The target is a DUF695 domain-containing protein from Psychrobacter phenylpyruvicus.

Target sequence: MNLFEFSTEDYCSEERISAEFNKYFKNMIMLVDHDKFWDLLDNATIEDKMIAIDVGDNRDDYDNTSSNHETYVSGYSSFDDITILKEFYRYLSKELNTEVAFNGFTEEASGYLYLFNQQQKLYEACLEVNEDGKNIIVPNKELPS

Starting minibinder sequence: MTIREFLEMFPLLKIAAAASLPEIMREIGGEEVDPNDPDEVRKAVKRVLEVIERARAERRAAR

Backbone model:
């Protein structure tokens, strides 16, 4: 079981993210409610690959917008190899026509940020804090994708 | 580890939490998380998100 997170530059509702998830993964990975995920995990019926997500709206910080990325997503997987999500993030950047940032998948990459831009180019990203205290996710170095 | 240290493991959560950090520290700042226990980690993320959502709702209501 693994934790993952990603964000989108433009706001995207939980309904839309869920729809795109189901469209991309179809029957390979099932998106479930948090309540069902934990019950299934506890009951040893977890033969299928499952993910549960929580979607937050960073615009809800009112005059103290926390990020240039308006959507935050936290997720849990029933399976270990979450590198399949990298291609989903690329897909999202195309379908939503927006920047998609995500945390690295390995211990060595933990604390590093990556993103796909609107042209599906992959970058190592960094955090900058502007003069207003807002966190700005900035592409730093283009990577082979 | 402390909640403050825990947020460093999740840079995007840390960013989402920034505007609500006073509320997080007041409500759950005394909690510790074993980073090697997946159940504690997911519960900590959930608690942080719950505080964030409540703080955001209160700010919306005050507008």
């Amino acid at each position: 079981m693994n934790l993952f997170e990603f964000s989108t530059e433009d706001y995207c509702s939980e309904e839309r993210i869920s729809a795109e998830f189901n469209k991309y993964f179809k029957n390979m990975i099932m998106l479930v409610d948090h309540d069902k995920f934990w019950d299934l995990l506890d009951n040893a019926t977890i033969e299928d690959k499952m993910i549960a997500i929580d979607v937050g709206d960073n615009r809800d910080d009112y005059d103290n917008t926390s990020s240039n990325h308006e959507t935050y997503v936290s997720g849990y997987s029933s399976f270990d190899d979450i590198t399949i999500l990298k291609e989903f993030y690329r897909y999202l950047s195309k379908e939503l026509n927006t920047e998609v940032a995500f945390n690295g998948f390995t211990e060595e990459a933990s604390g590093y940020l990556y993103l796909f831009n609107q042209q599906q180019k992959l970058y190592e990203a960094c955090l900058e804090v502007n003069e207003d205290g807002k966190n700005i996710i900035v592409p730093n170095k283009e990577l082979p994708s | 580890m402390t909640i403050r240290e825990f947020l460093e493991m999740f840079p995007l959560l840390k960013i989402a939490a920034a505007a609500s950090l006073p509320e997080i520290m007041r409500e759950i700042g005394g909690e510790e998380v074993d980073p090697n226990d997946p159940d504690e980690v997911r519960k900590a993320v959930k608690r942080v998100l719950e505080v964030i959502e409540r703080a955001r709702a209160e700010r919306r209501a005050a507008r």

Every structure here, and every verdict on whether a change helps, hurts or preserves binding, is computed rather than measured.

## Round 1: P11Y+R42H+R60H

We begin with P11Y+R42H+R60H. The binder's P11, in helix 2, rests against target N103, G111 and L113. In helix 4, R42 lies against target M1, W38 and Y76, and R60 forms a salt bridge with target D60.

The modelled interaction gets weaker, so the starting sequence remains our working design. Y11 trades proline's packing for a backbone hydrogen bond to target E5. H42 hydrogen-bonds to target H34 and D54, and H60 to target D60. These bonds may not repay the lost packing and charge, but we cannot single out one substitution.

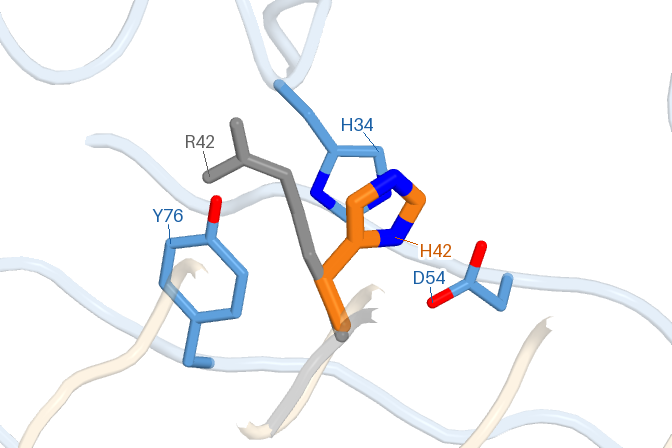
R42H near target H34, D54 and Y76, with the old binder overlaid on the new pose, the old side chain gray, the new one orange and target residues blue. These views use one predicted model apiece and draw its polar contacts as dashes; some don't hold up in repeat predictions, and the text doesn't count them.

## Round 2: K46V

Next comes K46V, in helix 4, where the lysine only grazes target Y76.

By the model, this variant is less likely to bind. Valine finds no lasting contact, and binder L12 loses touch with target S7. Target D54 is nearby, so the lysine's positive charge may be useful even without close contact.

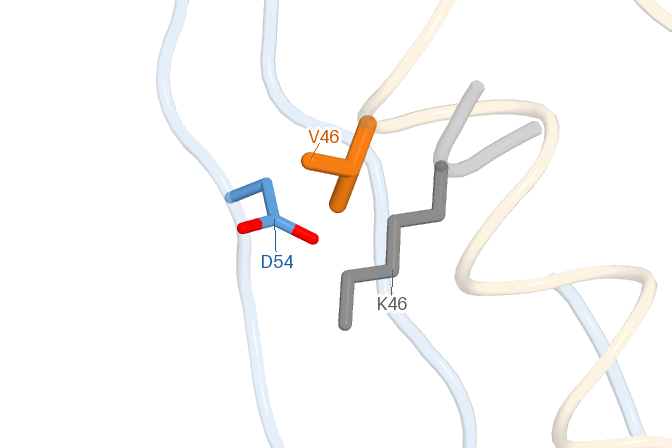
K46V beside target D54.

## Round 3: R26E

R26E reverses a charge in helix 3, at a position with no consistent target contact.

The modelled interaction gets much weaker. Glutamate makes no lasting contact either, but binder R56 loses its hydrogen bond to target N58 and its packing against D60. Added negative charge may suit this acidic target poorly, though the contacts do not explain so large an effect.

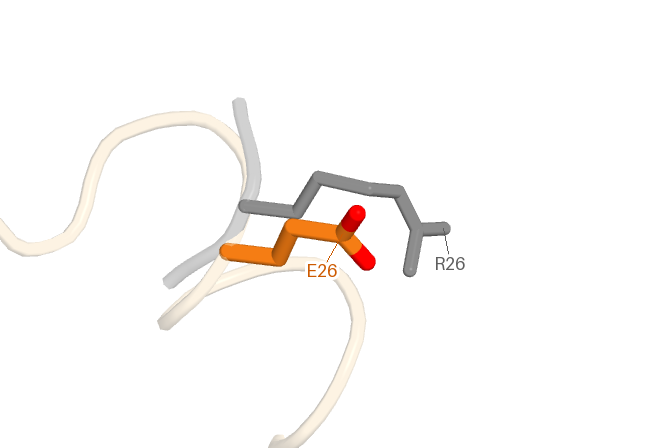
R26E, with the old binder overlaid on the new pose and no target residue near enough to draw.

## Round 4: R56L

Now take R56L, in helix 4. This arginine hydrogen-bonds to target N58 and the backbone of D57, leans on D60 and forms a salt bridge with D61.

The result is far less likely to bind, by the model. Leucine keeps only the packing against target D60, and binder M9 loses its backbone hydrogen bond to target N103. The likely reason is that a hydrocarbon side chain offers this acidic patch neither charge nor hydrogen-bond donors.

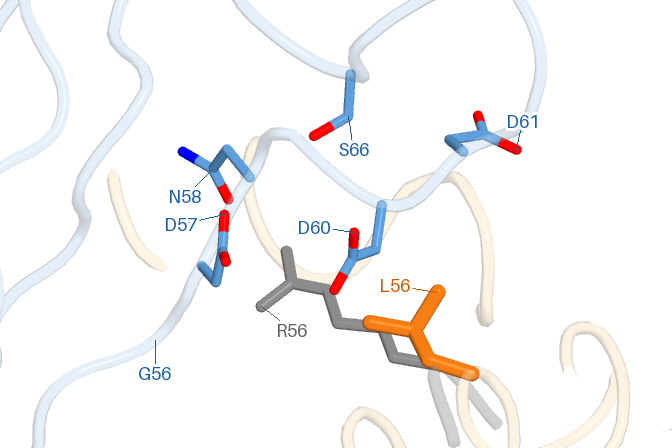
R56L among target G56, D57, N58, D60, D61 and S66.

## Round 5: P11A

P11A changes only the proline at the start of helix 2, which sits against target N103, G111 and L113.

Here the modelled interaction weakens sharply. The binder cannot be placed reliably, so we have no new contacts to read. Proline's ring both restricts the backbone and provides a compact packing surface, and alanine may fall short on either count.

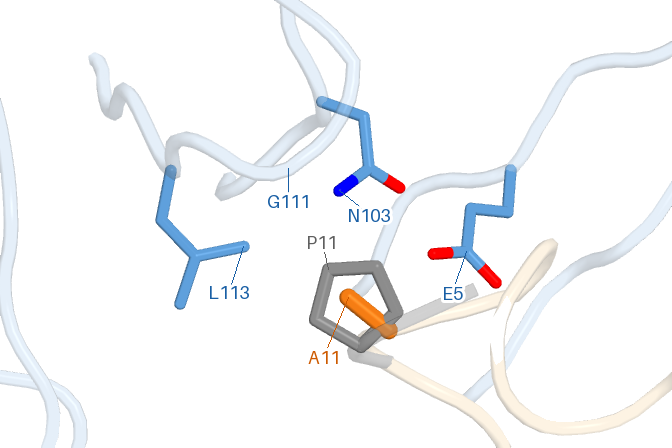
P11A with target E5, N103, G111 and L113.

## Round 6: R60D

With R60D, we replace the helix 4 arginine that packs against target D60 and pairs with its charge.

Binding becomes less likely, by the model. The binder's new aspartate merely brushes target Y62, the salt bridge is gone, and binder R56 loses its hydrogen bond to target N58. An acid is probably a poor neighbour for the target's own aspartates.

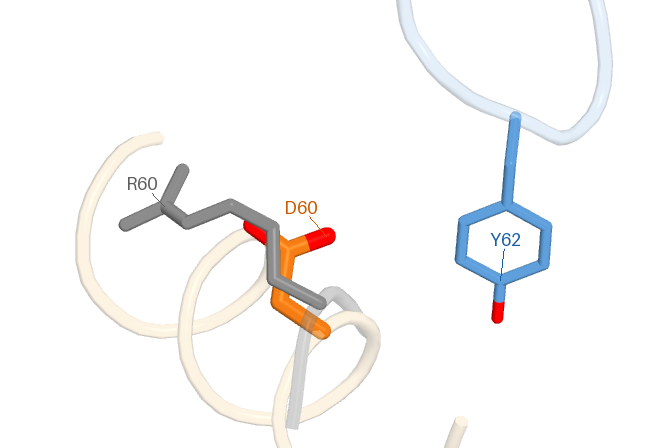
R60D near target Y62, with the old binder overlaid on the new pose.

## Round 7: A19R

A19R sits in the loop after helix 2, where alanine touches target D61.

We get a weaker modelled interaction. R19 reaches target D63 and T65. Meanwhile, binder R56 and R59 give up their salt bridges with target D61 and pair with target D60 and D63, respectively, and R56 loses its bond to target N58. So extra positive charge is not automatically helpful: a bulky residue here seems to disturb an existing network.

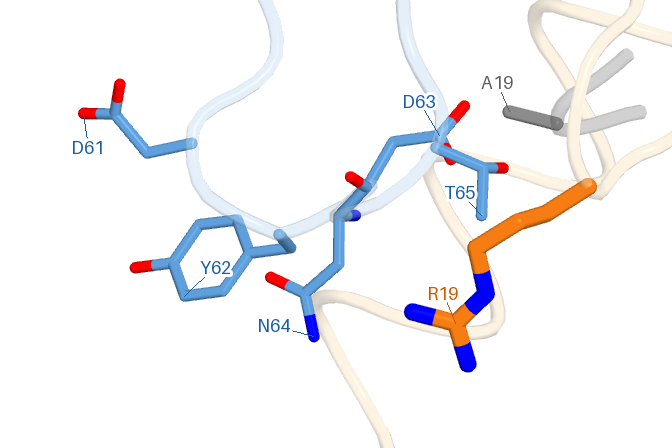
A19R alongside target D61, Y62, D63, N64 and T65.

## Round 8: P11N

P11N puts a polar amide where proline meets target N103, G111 and L113.

By the model, the variant is much less likely to bind, and no dependable bound arrangement emerges. Asparagine can form hydrogen bonds, but like alanine it lacks proline's backbone-locking ring, which may be what this position needs.

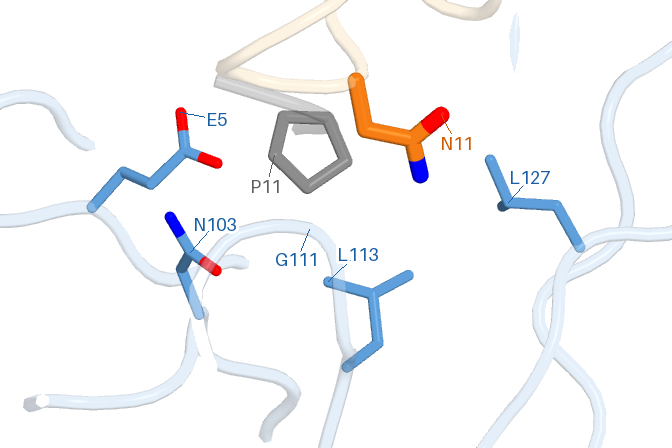
P11N overlaid on the earlier design's pose, with target E5, N103, G111, L113 and L127.

## Round 9: R4E+E8D+I15L

Now consider R4E+E8D+I15L. R4 and E8, in helix 1, have no regular target partners. I15, in helix 2, makes a backbone hydrogen bond to target S66 and packs against S67, L127, N135 and I137.

The modelled interaction gets stronger, and this becomes the working design. L15 keeps the same partners, D8 grazes target G111, and E4 stays out of contact. Binder M9 gains a backbone hydrogen bond to target S110, and binder L12 now reaches target I137. Leucine may fit the site or the helix better, but the three substitutions arrive together, so the credit stays shared.

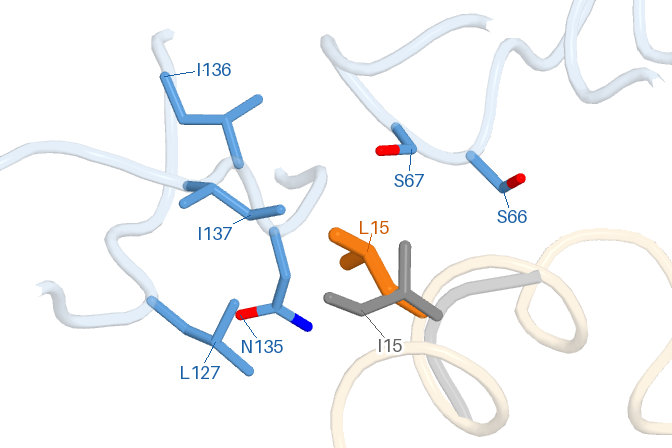
I15L against target S66, S67, L127, N135, I136 and I137.

## Round 10: L12K+K46H+R63Y

On that background we try L12K+K46H+R63Y. L12, in helix 2, makes a backbone hydrogen bond to target E5 and nestles among residues including F6, Y72, A101, F102, L113 and I137. Binder K46 now touches target H34 and forms a salt bridge with D54, while the binder's terminal R63 rests on target Y62.

The modelled interaction is far weaker, with no trustworthy placement of the binder. Burying lysine's charge in a largely hydrophobic pocket is a plausible cause, although the other two substitutions may contribute.

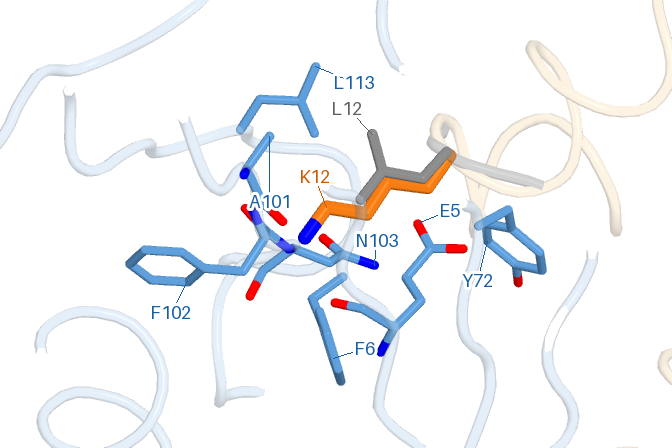
L12K overlaid on the earlier design's pose, with target E5, F6, Y72, A101, F102, N103 and L113.

## Round 11: L12I+L49T+R59I

L12I+L49T+R59I changes the same pocket leucine along with two helix 4 residues: L49, which lies against target Y72, and R59, which forms a salt bridge with target D61.

This combination is much less likely to bind, by the model. The binder shifts, and I12 stays in the pocket but loses target Y72 and I137. T49 only skims target H34, and I59 meets target Y62 with no salt bridge. Losing both leucines' contacts with Y72, plus a charge pair, could explain the result, but we cannot separate the effects.

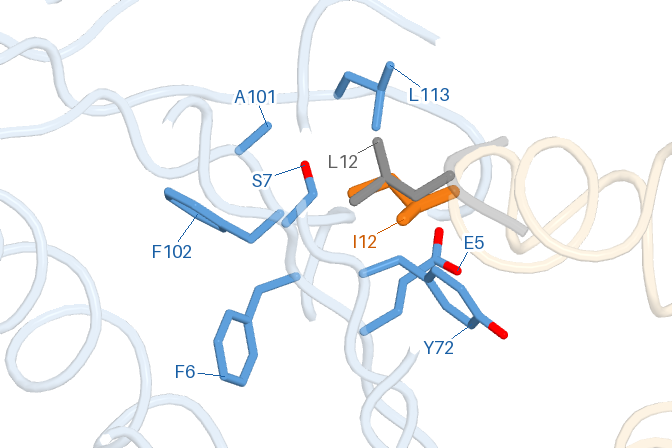
L12I among target E5, F6, S7, Y72, A101, F102 and L113.

## Round 12: A19H+V41M+R63F

Next is A19H+V41M+R63F. In the working design, loop residue A19 touches target D61 and N64, V41 in helix 4 touches target L3, and R63 touches target Y62.

The modelled interaction weakens. H19 lies against target D63, T65 and S66 and hydrogen-bonds to T65, while M41 and F63 keep their predecessors' partners. Binder M9 loses its backbone hydrogen bonds to target N103 and S110. As in round 7, a larger residue at binder position 19 accompanies a setback, which suggests a size preference, though this round does not isolate it.

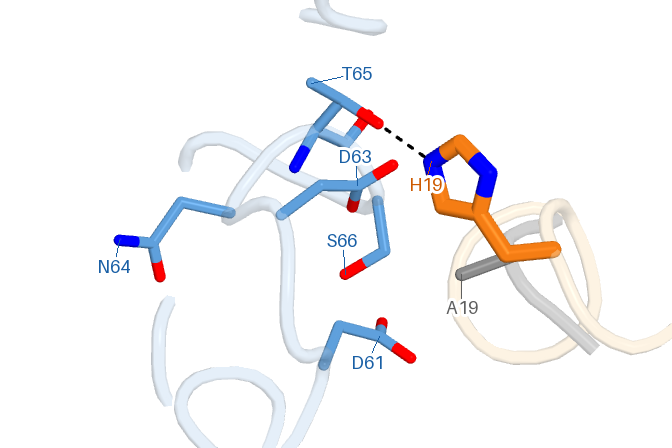
A19H with target D61, D63, N64, T65 and S66.

## Round 13: V41I

V41I adds one carbon to the helix 4 valine that contacts target L3.

The model makes this variant more likely to bind, and we carry it forward. Isoleucine still meets target L3, although binder M9 loses its backbone hydrogen bond to target S110. No new partner explains the gain; perhaps the larger branched side chain fills the existing hydrophobic contact more snugly.

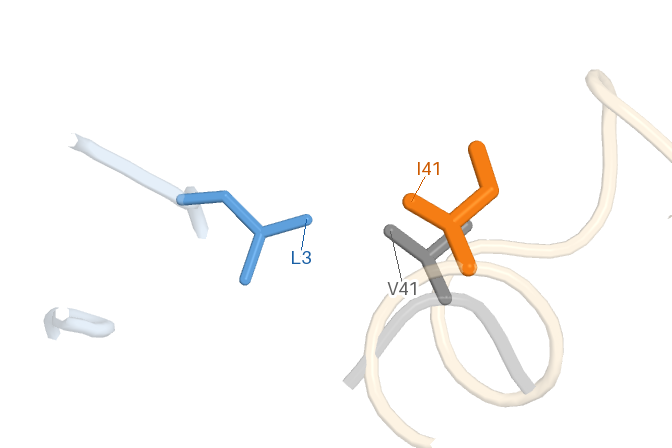
V41I beside target L3.

## Round 14: F6L

F6L takes us to helix 1, where the binder's phenylalanine has no sustained contact with the target.

The modelled interaction strengthens, so F6L joins the working design. Leucine has no regular target partner either, but binder M9 gains a backbone-to-backbone hydrogen bond with target G111. The effect is probably indirect, with a smaller side chain letting the end of helix 1 settle against that target loop.

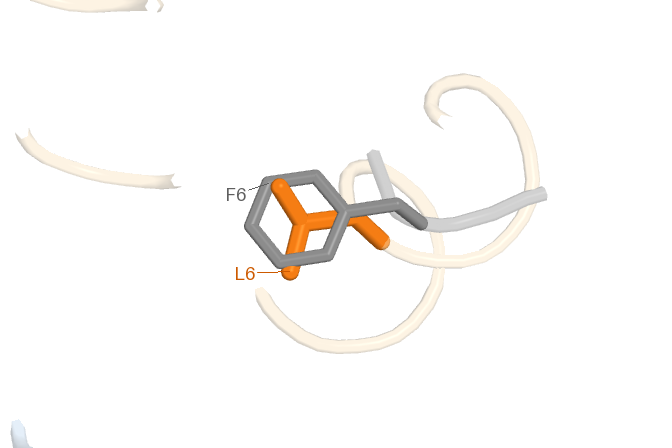
F6L in the binder, with no target residue near enough to draw.

## Round 15: R60A

R60A trims the helix 4 arginine that forms a salt bridge with target D60.

Binding is far less likely, by the model. Alanine holds no target contact. Binder D39 picks up target W38, but binder M9 loses its bond to target G111, and binder R42 loses target L3. Histidine, aspartate and alanine all forfeit the salt bridge in variants that fare worse, which suggests that the positive charge matters here.

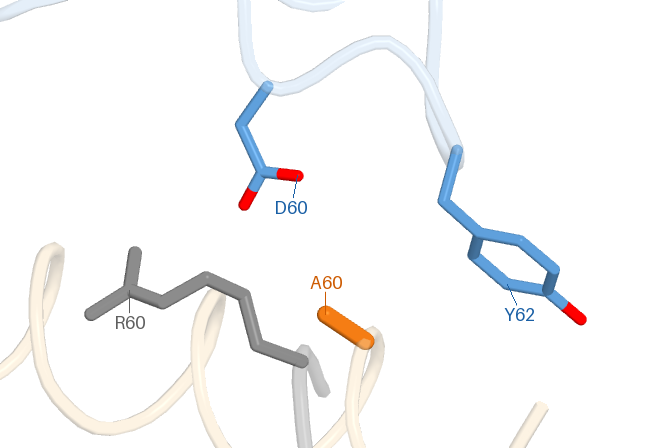
R60A near target D60 and Y62.

## Round 16: P11V

P11V places a branched hydrophobic residue at the start of helix 2, where proline now rests on target G111 and L113.

The modelled interaction becomes much weaker, and the binder has no reliable docked position. Valine is close to proline in size, so nonpolar bulk alone appears insufficient. Together with tyrosine, alanine and asparagine, it points to proline's particular shape and backbone constraint.

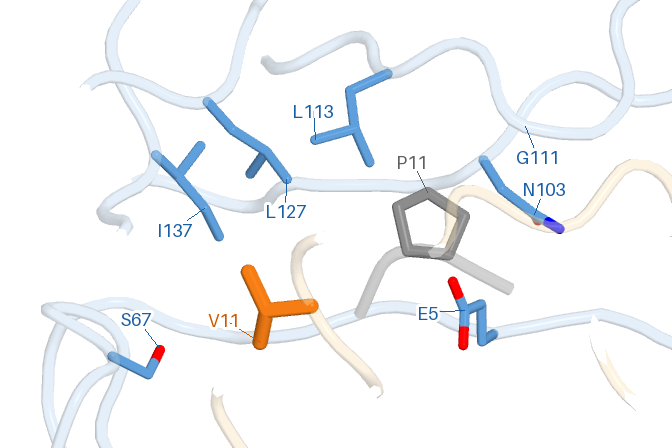
P11V overlaid on the earlier design's pose, with target E5, S67, N103, G111, L113, L127 and I137.

## What this target wants

The best design is the working design from round 14, carrying R4E+F6L+E8D+I15L+V41I. Its interface is predicted with confidence, and its modelled interaction is much stronger than that of the starting design.

Final sequence: MTIEELLDMFPLLKLAAAASLPEIMREIGGEEVDPNDPDEIRKAVKRVLEVIERARAERRAAR

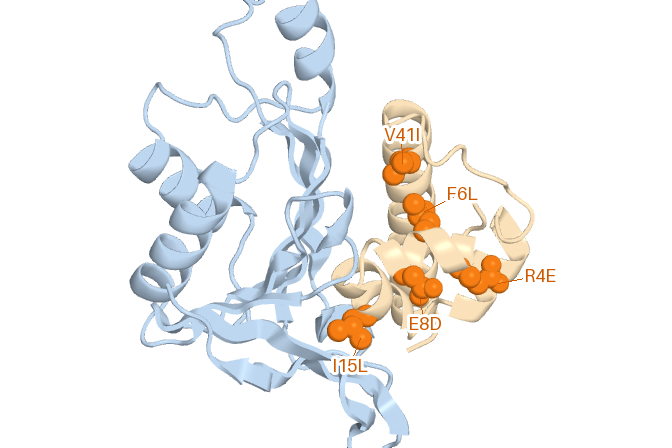
The whole final complex, with the target pale blue, the binder pale orange and side chains that differ from the start as orange spheres.

The predictions favor a closely fitted hydrophobic anchor on binder helix 2. That means proline at 11 against target G111 and L113, leucine at 12 in the pocket around target F6, Y72 and F102, and leucine at 15 against target L127 and I137, though the evidence for both leucines comes from combined substitutions. Backbone hydrogen bonds to target E5, S66 and G111 accompany this packing. Around the anchor, the model prefers isoleucine at binder position 41, against target L3, and leucine at binder position 6, which seems to act indirectly. Binder L49 is retained against target Y72.

Along helix 4, the predictions favor positive side chains facing the target's aspartates: K46 with target D54, R56 and R59 with target D61, and R60 with target D60. They argue against replacing binder P11, removing those charges or making binder position 26 acidic, and probably also against a charge at position 12 or a bulky side chain at position 19.